Q: How does a nanobody grip a surface where exposed aromatic and aliphatic side chains lie among charged ones? That is the problem posed by this site on a minor capsid protein from Staphylococcaceae.

Target: MIEDNLRLILIDNIDADMTWSVNHSTLKDDSVTVYNSGGDKPSSYEGVFESPQYQVIVKSSNYDKATDIANKIYHLLHKFSNERITVDYDTVQVDYKIYLITALHTPLLLGVNNDDVMEYSLNFKAEILKLSERLK

Starting nanobody: QVQLQESGGGLVQAGGSLRLSCAASGRTSGIFRMAWFRQTPGKEREFVAAIMWSDGITLYADSVKGRLTISRGNAKNTVSLQMNVLKPDDTAVYYCAALQIVGSRSDEYWGQGTQVTVSS

A: It has to cover the greasy patches while leaving polar groups a partner or access to water. All structures and binding effects discussed here come from computation, not measurement. Numbering runs sequentially along each chain, with no antibody scheme, and every mutation is in the nanobody.

Q: What does R33E + D55E + I57W do?

A: It comes out far behind the starting design in the prediction, with no reliable pose. Originally, R33 in CDR1 rests on target Y45 and F49. In CDR2, D55 forms a salt bridge with target K97 and a hydrogen bond to Y99, while I57 only grazes the surface. Charge reversal, a longer acid or added bulk could each be responsible.

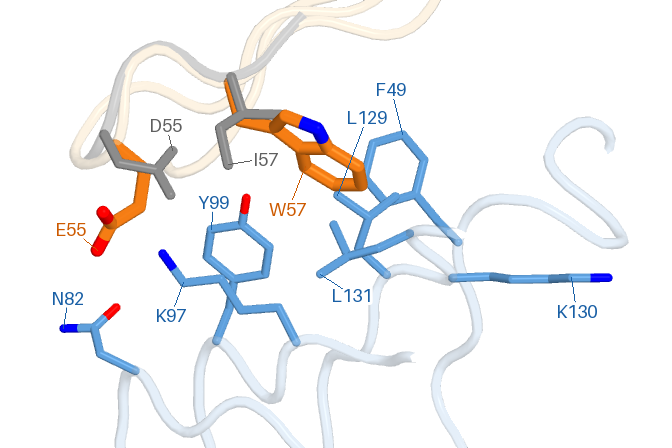
I57W and D55E overlaid on the earlier pose near target K97, Y99 and L129, with old side chains gray, new ones orange and target residues blue. In every panel, a dashed line is a polar contact in that particular model; the text counts only contacts that most of the models share.

Q: And D55N + L99V + S104K?

A: Predicted affinity falls sharply, and the placement becomes uncertain. Asparagine lacks the charge for the salt bridge to target K97. In CDR3, lysine replaces a small serine that hydrogen-bonds to the backbone of target A103, whereas L99 has little contact to lose.

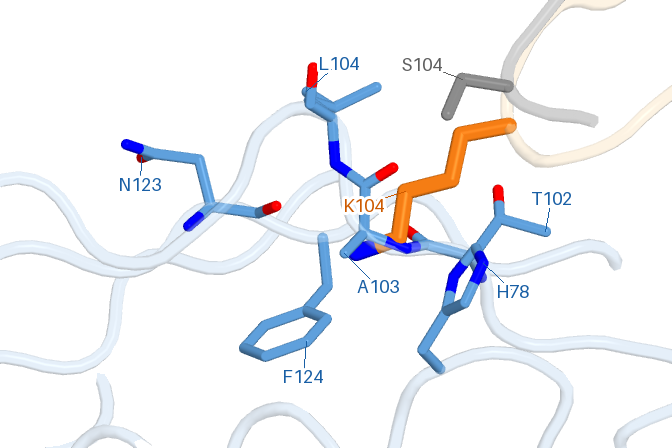
S104K overlaid on the earlier pose near target H78, A103 and L104.

Q: What about M52F + R105I + D107N?

A: The modelled interaction gets weaker, with no dependable pose. M52 in CDR2 lies against target F49 and Y99, where a rigid ring may fit poorly. R105 and D107 make no steady target contact, though replacing them could affect the shape of CDR3.

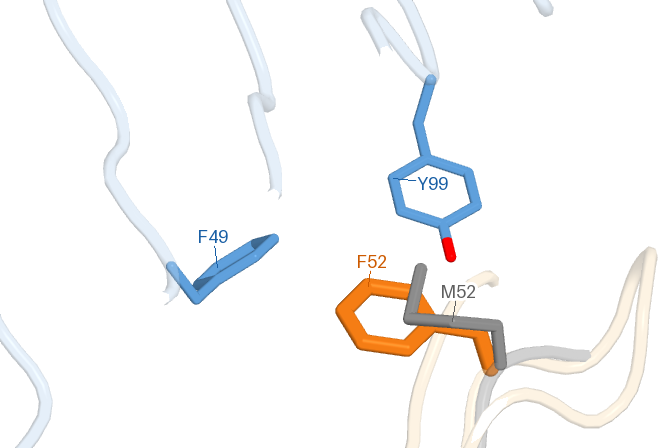
M52F beside target F49 and Y99.

Q: How does I57L fare alone?

A: Predicted affinity is essentially unchanged, so the starting design remains the current lead. Isoleucine brushes target R84, K97, Y99 and L129, while leucine settles against L129, a firmer contact that brings no evident gain.

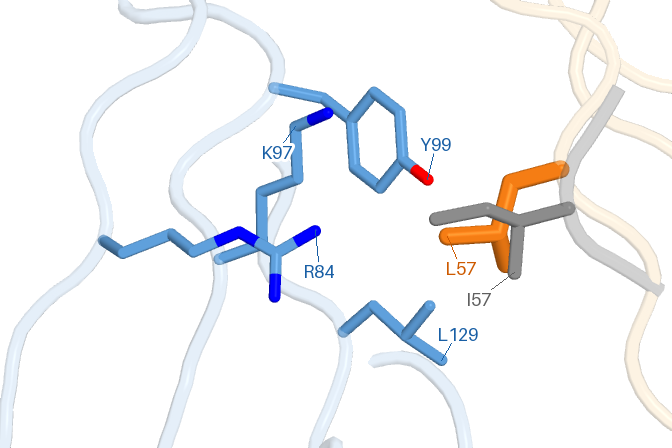
I57L among target R84, K97, Y99 and L129.

Q: What happens with E108D?

A: It is predicted to destabilize the complex, and no clear pose emerges. E108 in CDR3 hydrogen-bonds to target Y45. Aspartate keeps the charge but is one carbon shorter, so it may not reach.

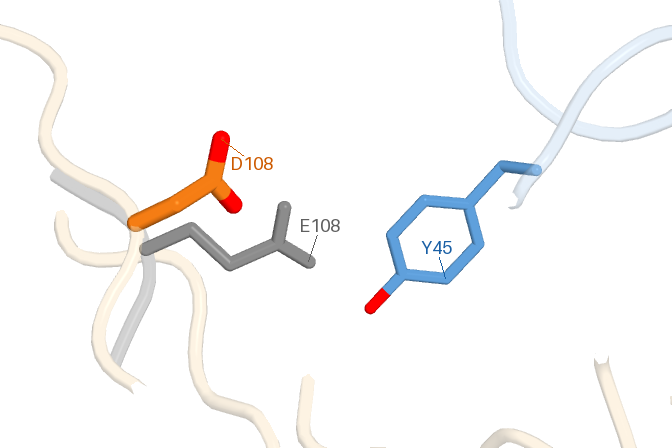
E108D beside target Y45.

Q: And I101F + G103T + S106E, all in CDR3?

A: The modelled interaction gets much weaker, leaving the pose unresolved. In the current lead, I101 sits on target L100 and E127, G103 skims T102, and S106 hydrogen-bonds to K125. All three replacements are larger, so crowding is plausible.

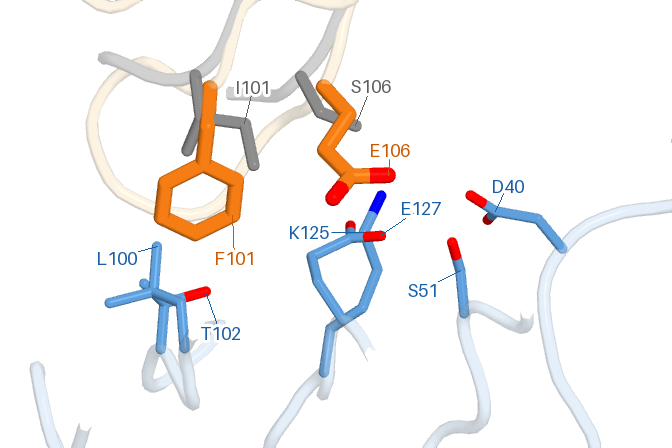
S106E and I101F overlaid on the earlier pose near target L100, K125 and E127.

Q: What does M52N + D55L do?

A: This variant comes out behind in the prediction and has no trustworthy pose. It puts a polar amide where methionine meets target F49 and Y99, and a hydrocarbon where aspartate pairs with K97. Both look like chemical mismatches.

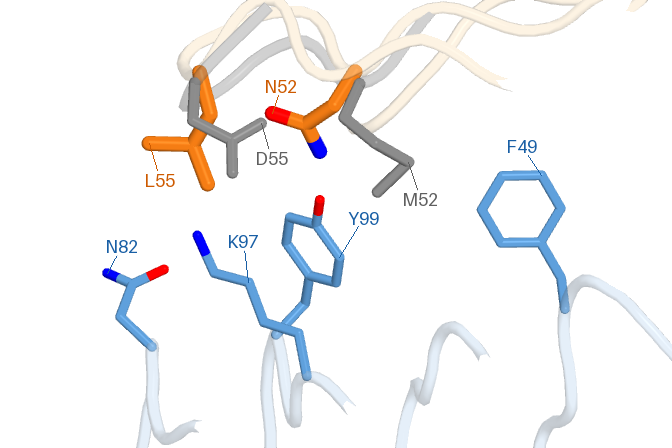
D55L and M52N overlaid on the earlier pose near target F49, K97 and Y99.

Q: What about M52L by itself?

A: Predicted affinity drops steeply, again without a settled pose. Leucine is hydrophobic too, so shape probably matters: methionine's flexible, unbranched chain may fit against target F49 and Y99 in a way that leucine, phenylalanine and asparagine cannot.

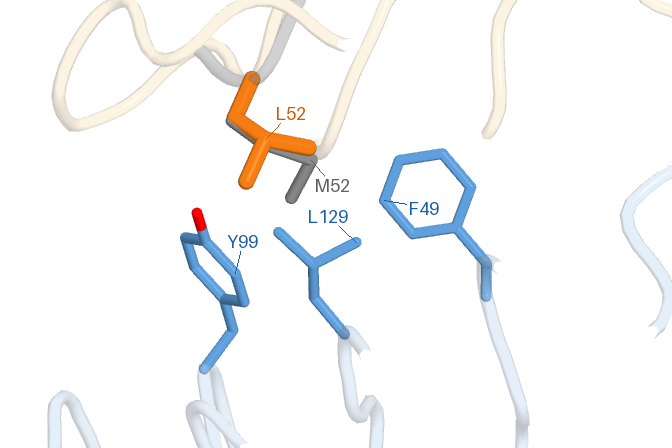
M52L near target F49, Y99 and L129.

Q: How does F32H + L59Y compare?

A: It is predicted to destabilize the complex greatly, and its placement is unclear. F32 in CDR1 covers target Y99, L100 and E127, while L59 in CDR2 meets V48, F49 and L129. Both mutations bring polar groups to largely greasy contacts, which may be costly.

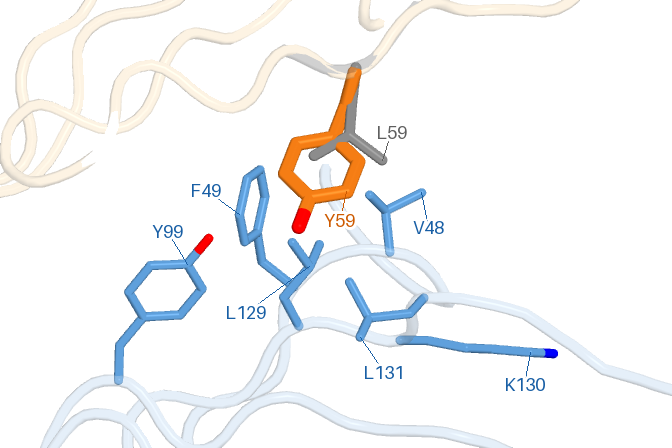
L59Y overlaid on the earlier pose near target V48, F49 and L129.

Q: And I101P?

A: The modelled interaction weakens greatly, with no convincing pose. Proline constrains the backbone and removes the branched side chain lying on target L100 and E127, so both packing and loop shape may suffer.

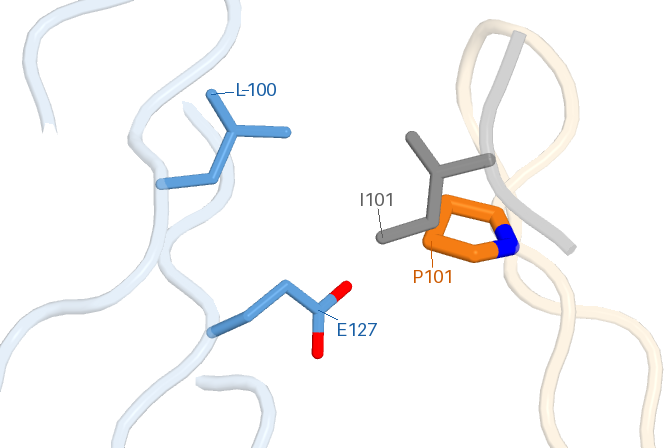
I101P beside target L100 and E127.

Q: What does S29D + F32L do in CDR1?

A: It comes out ahead in the prediction and becomes the current lead. Position 29 has no steady target contact before or after. L32 keeps target Y99 and E127 but gives up L100, and framework D62 now sits near the like-charged target E46. These contacts do not explain the gain, and neither mutation can be credited alone.

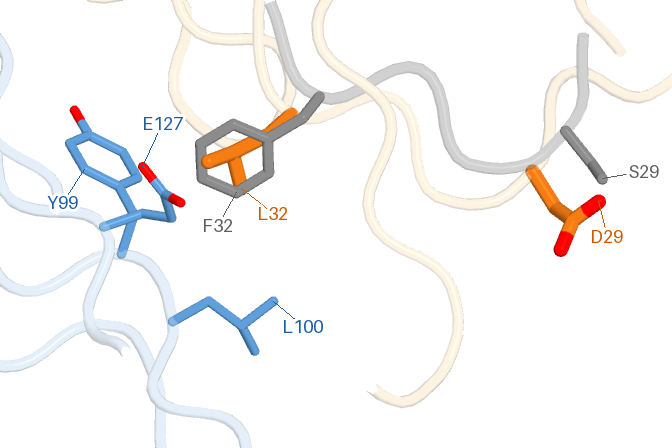
F32L and S29D, with target Y99, L100 and E127.

Q: What about L59F on that background?

A: Predicted affinity rises, and the mutation is carried forward. Phenylalanine keeps target V48, F49 and L129 and also reaches Y45, suggesting that a nonpolar ring covers this patch more fully. Nanobody I57 now rests on target L129 and D62 gains a backbone hydrogen bond with target E46, although A50 loses target F49.

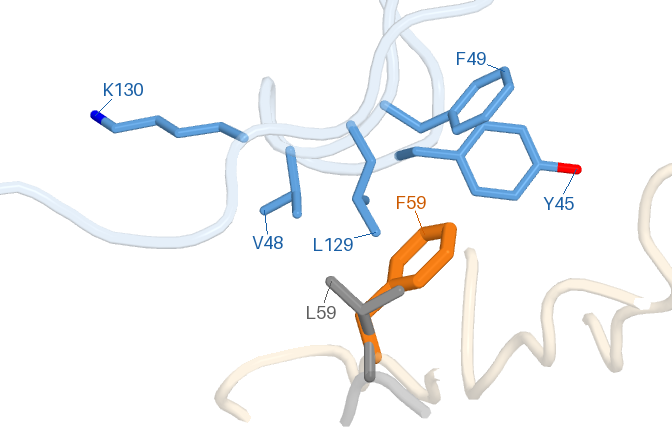
L59F among target Y45, V48, F49 and L129.

Q: And V102T?

A: The modelled interaction stays about level, so the current lead stands. Neither valine nor the similarly shaped threonine makes steady target contact from this CDR3 position.

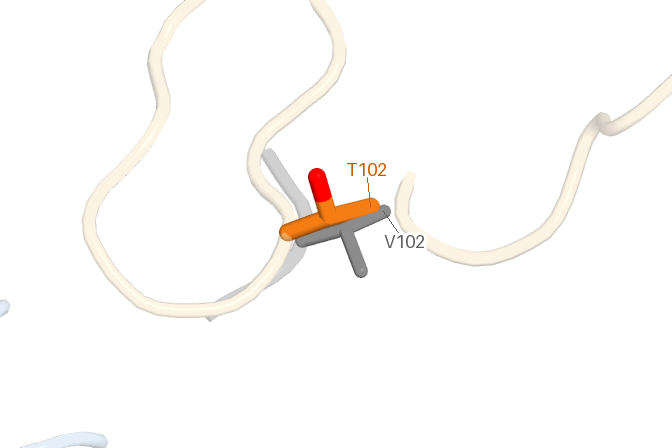
V102T, with no target residue close enough to draw.

Q: How does I57L + F59L + S104R fare?

A: It lands far behind in the prediction. L57 still meets target L129, but L59 loses Y45, and nanobody D62 loses its hydrogen bond with E46. R104 trades serine's bond to the target A103 backbone for one to Y74, and lies against A103, L104 and H105. Nanobody R33 even gains a salt bridge to target E127. Undoing L59F probably contributes to the loss, and the new contacts do not compensate.

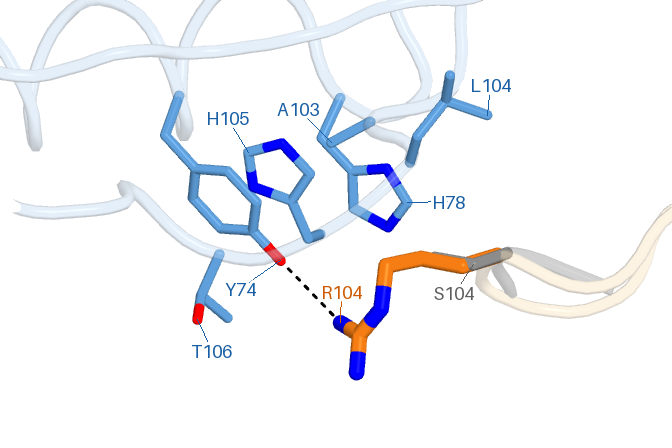
S104R near target Y74, A103, L104 and H105.

Q: What happens with R33K + L99T + V102T?

A: The trio is predicted to stabilize the complex and becomes the current lead. K33 stays on target Y45 and F49, without the hydrogen bond to Y45 that arginine makes in the preceding lead. Position 99 shifts from grazing target E127 to grazing Y45, and T102 still has no steady partner. Nanobody L32 loses target Y99, I101 loses E127, and E108 loses its bond to Y45, so the contacts leave the gain unexplained. V102T alone is neutral earlier, which hints at the other two without separating them.

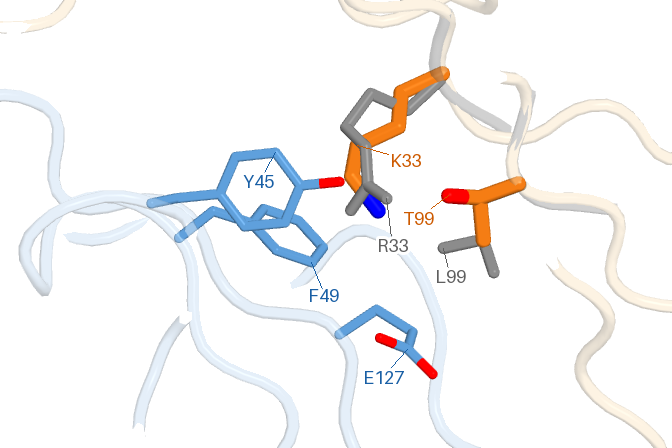
R33K and L99T near target Y45, F49 and E127.

Q: And L32F + D55W + S104V?

A: Predicted affinity falls a long way, and no firm pose remains. Phenylalanine returns where L32 touches target E127. Tryptophan cannot form the salt bridge to target K97, and valine lacks a hydroxyl to offer the A103 backbone, so two polar anchors are probably lost together.

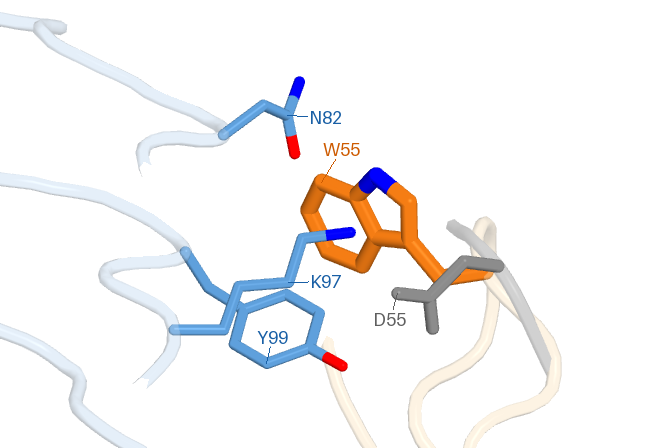
D55W overlaid on the earlier pose near target N82, K97 and Y99.

Q: What about K33R + F59W?

A: The modelled interaction gets far weaker. R33 lies on target Y45 and F49 just as lysine does, but W59 keeps only V48 and F49, losing Y45 and L129. Nanobody F47 and D62 lose target E46, while L32, A35 and A50 regain contacts. The larger ring may shift the fit, though the return to arginine could also matter.

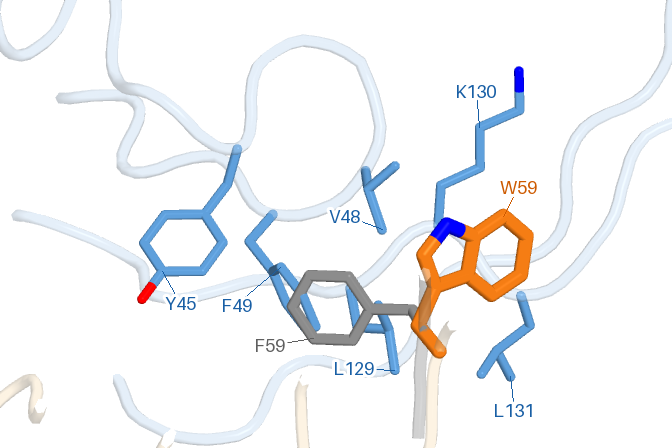
F59W among target Y45, V48, F49 and L129.

Q: Which design is best overall?

A: The one carrying S29D + F32L + R33K + L59F + L99T + V102T. It comes out far ahead of the start in the prediction, with a confidently modelled interface.

Final nanobody: QVQLQESGGGLVQAGGSLRLSCAASGRTDGILKMAWFRQTPGKEREFVAAIMWSDGITFYADSVKGRLTISRGNAKNTVSLQMNVLKPDDTAVYYCAATQITGSRSDEYWGQGTQVTVSS

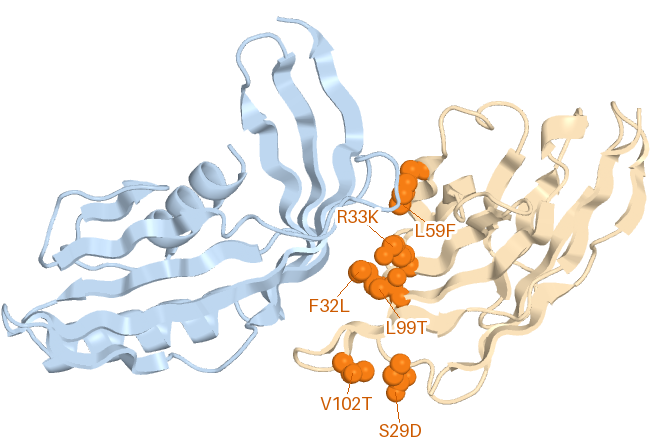
The final complex, with the target pale blue, the nanobody pale orange and the changed side chains as orange spheres.

Q: What does this target want from a binder?

A: The predictions favor close-fitting cover for target Y45, V48, F49, Y99 and L129. On the nanobody, that means phenylalanine at 59, flexible methionine at 52, isoleucine or leucine at 57 and the lysine chain at 33, with framework F37 and F47 against target Y45. I101 covers target L100, and L32 meets E127. The preferred polar anchors are short: D55 for target K97 and Y99, and S104 for the A103 backbone.

They disfavor leucine at 52, proline at 101 and, at least in the starting design, aspartate at 108. Replacing D55 or S104, or putting tyrosine or tryptophan at 59, also looks risky, though those mutations appear only in combinations, as do the favored L32 and K33. Fit seems to matter more than added bulk or extra contacts.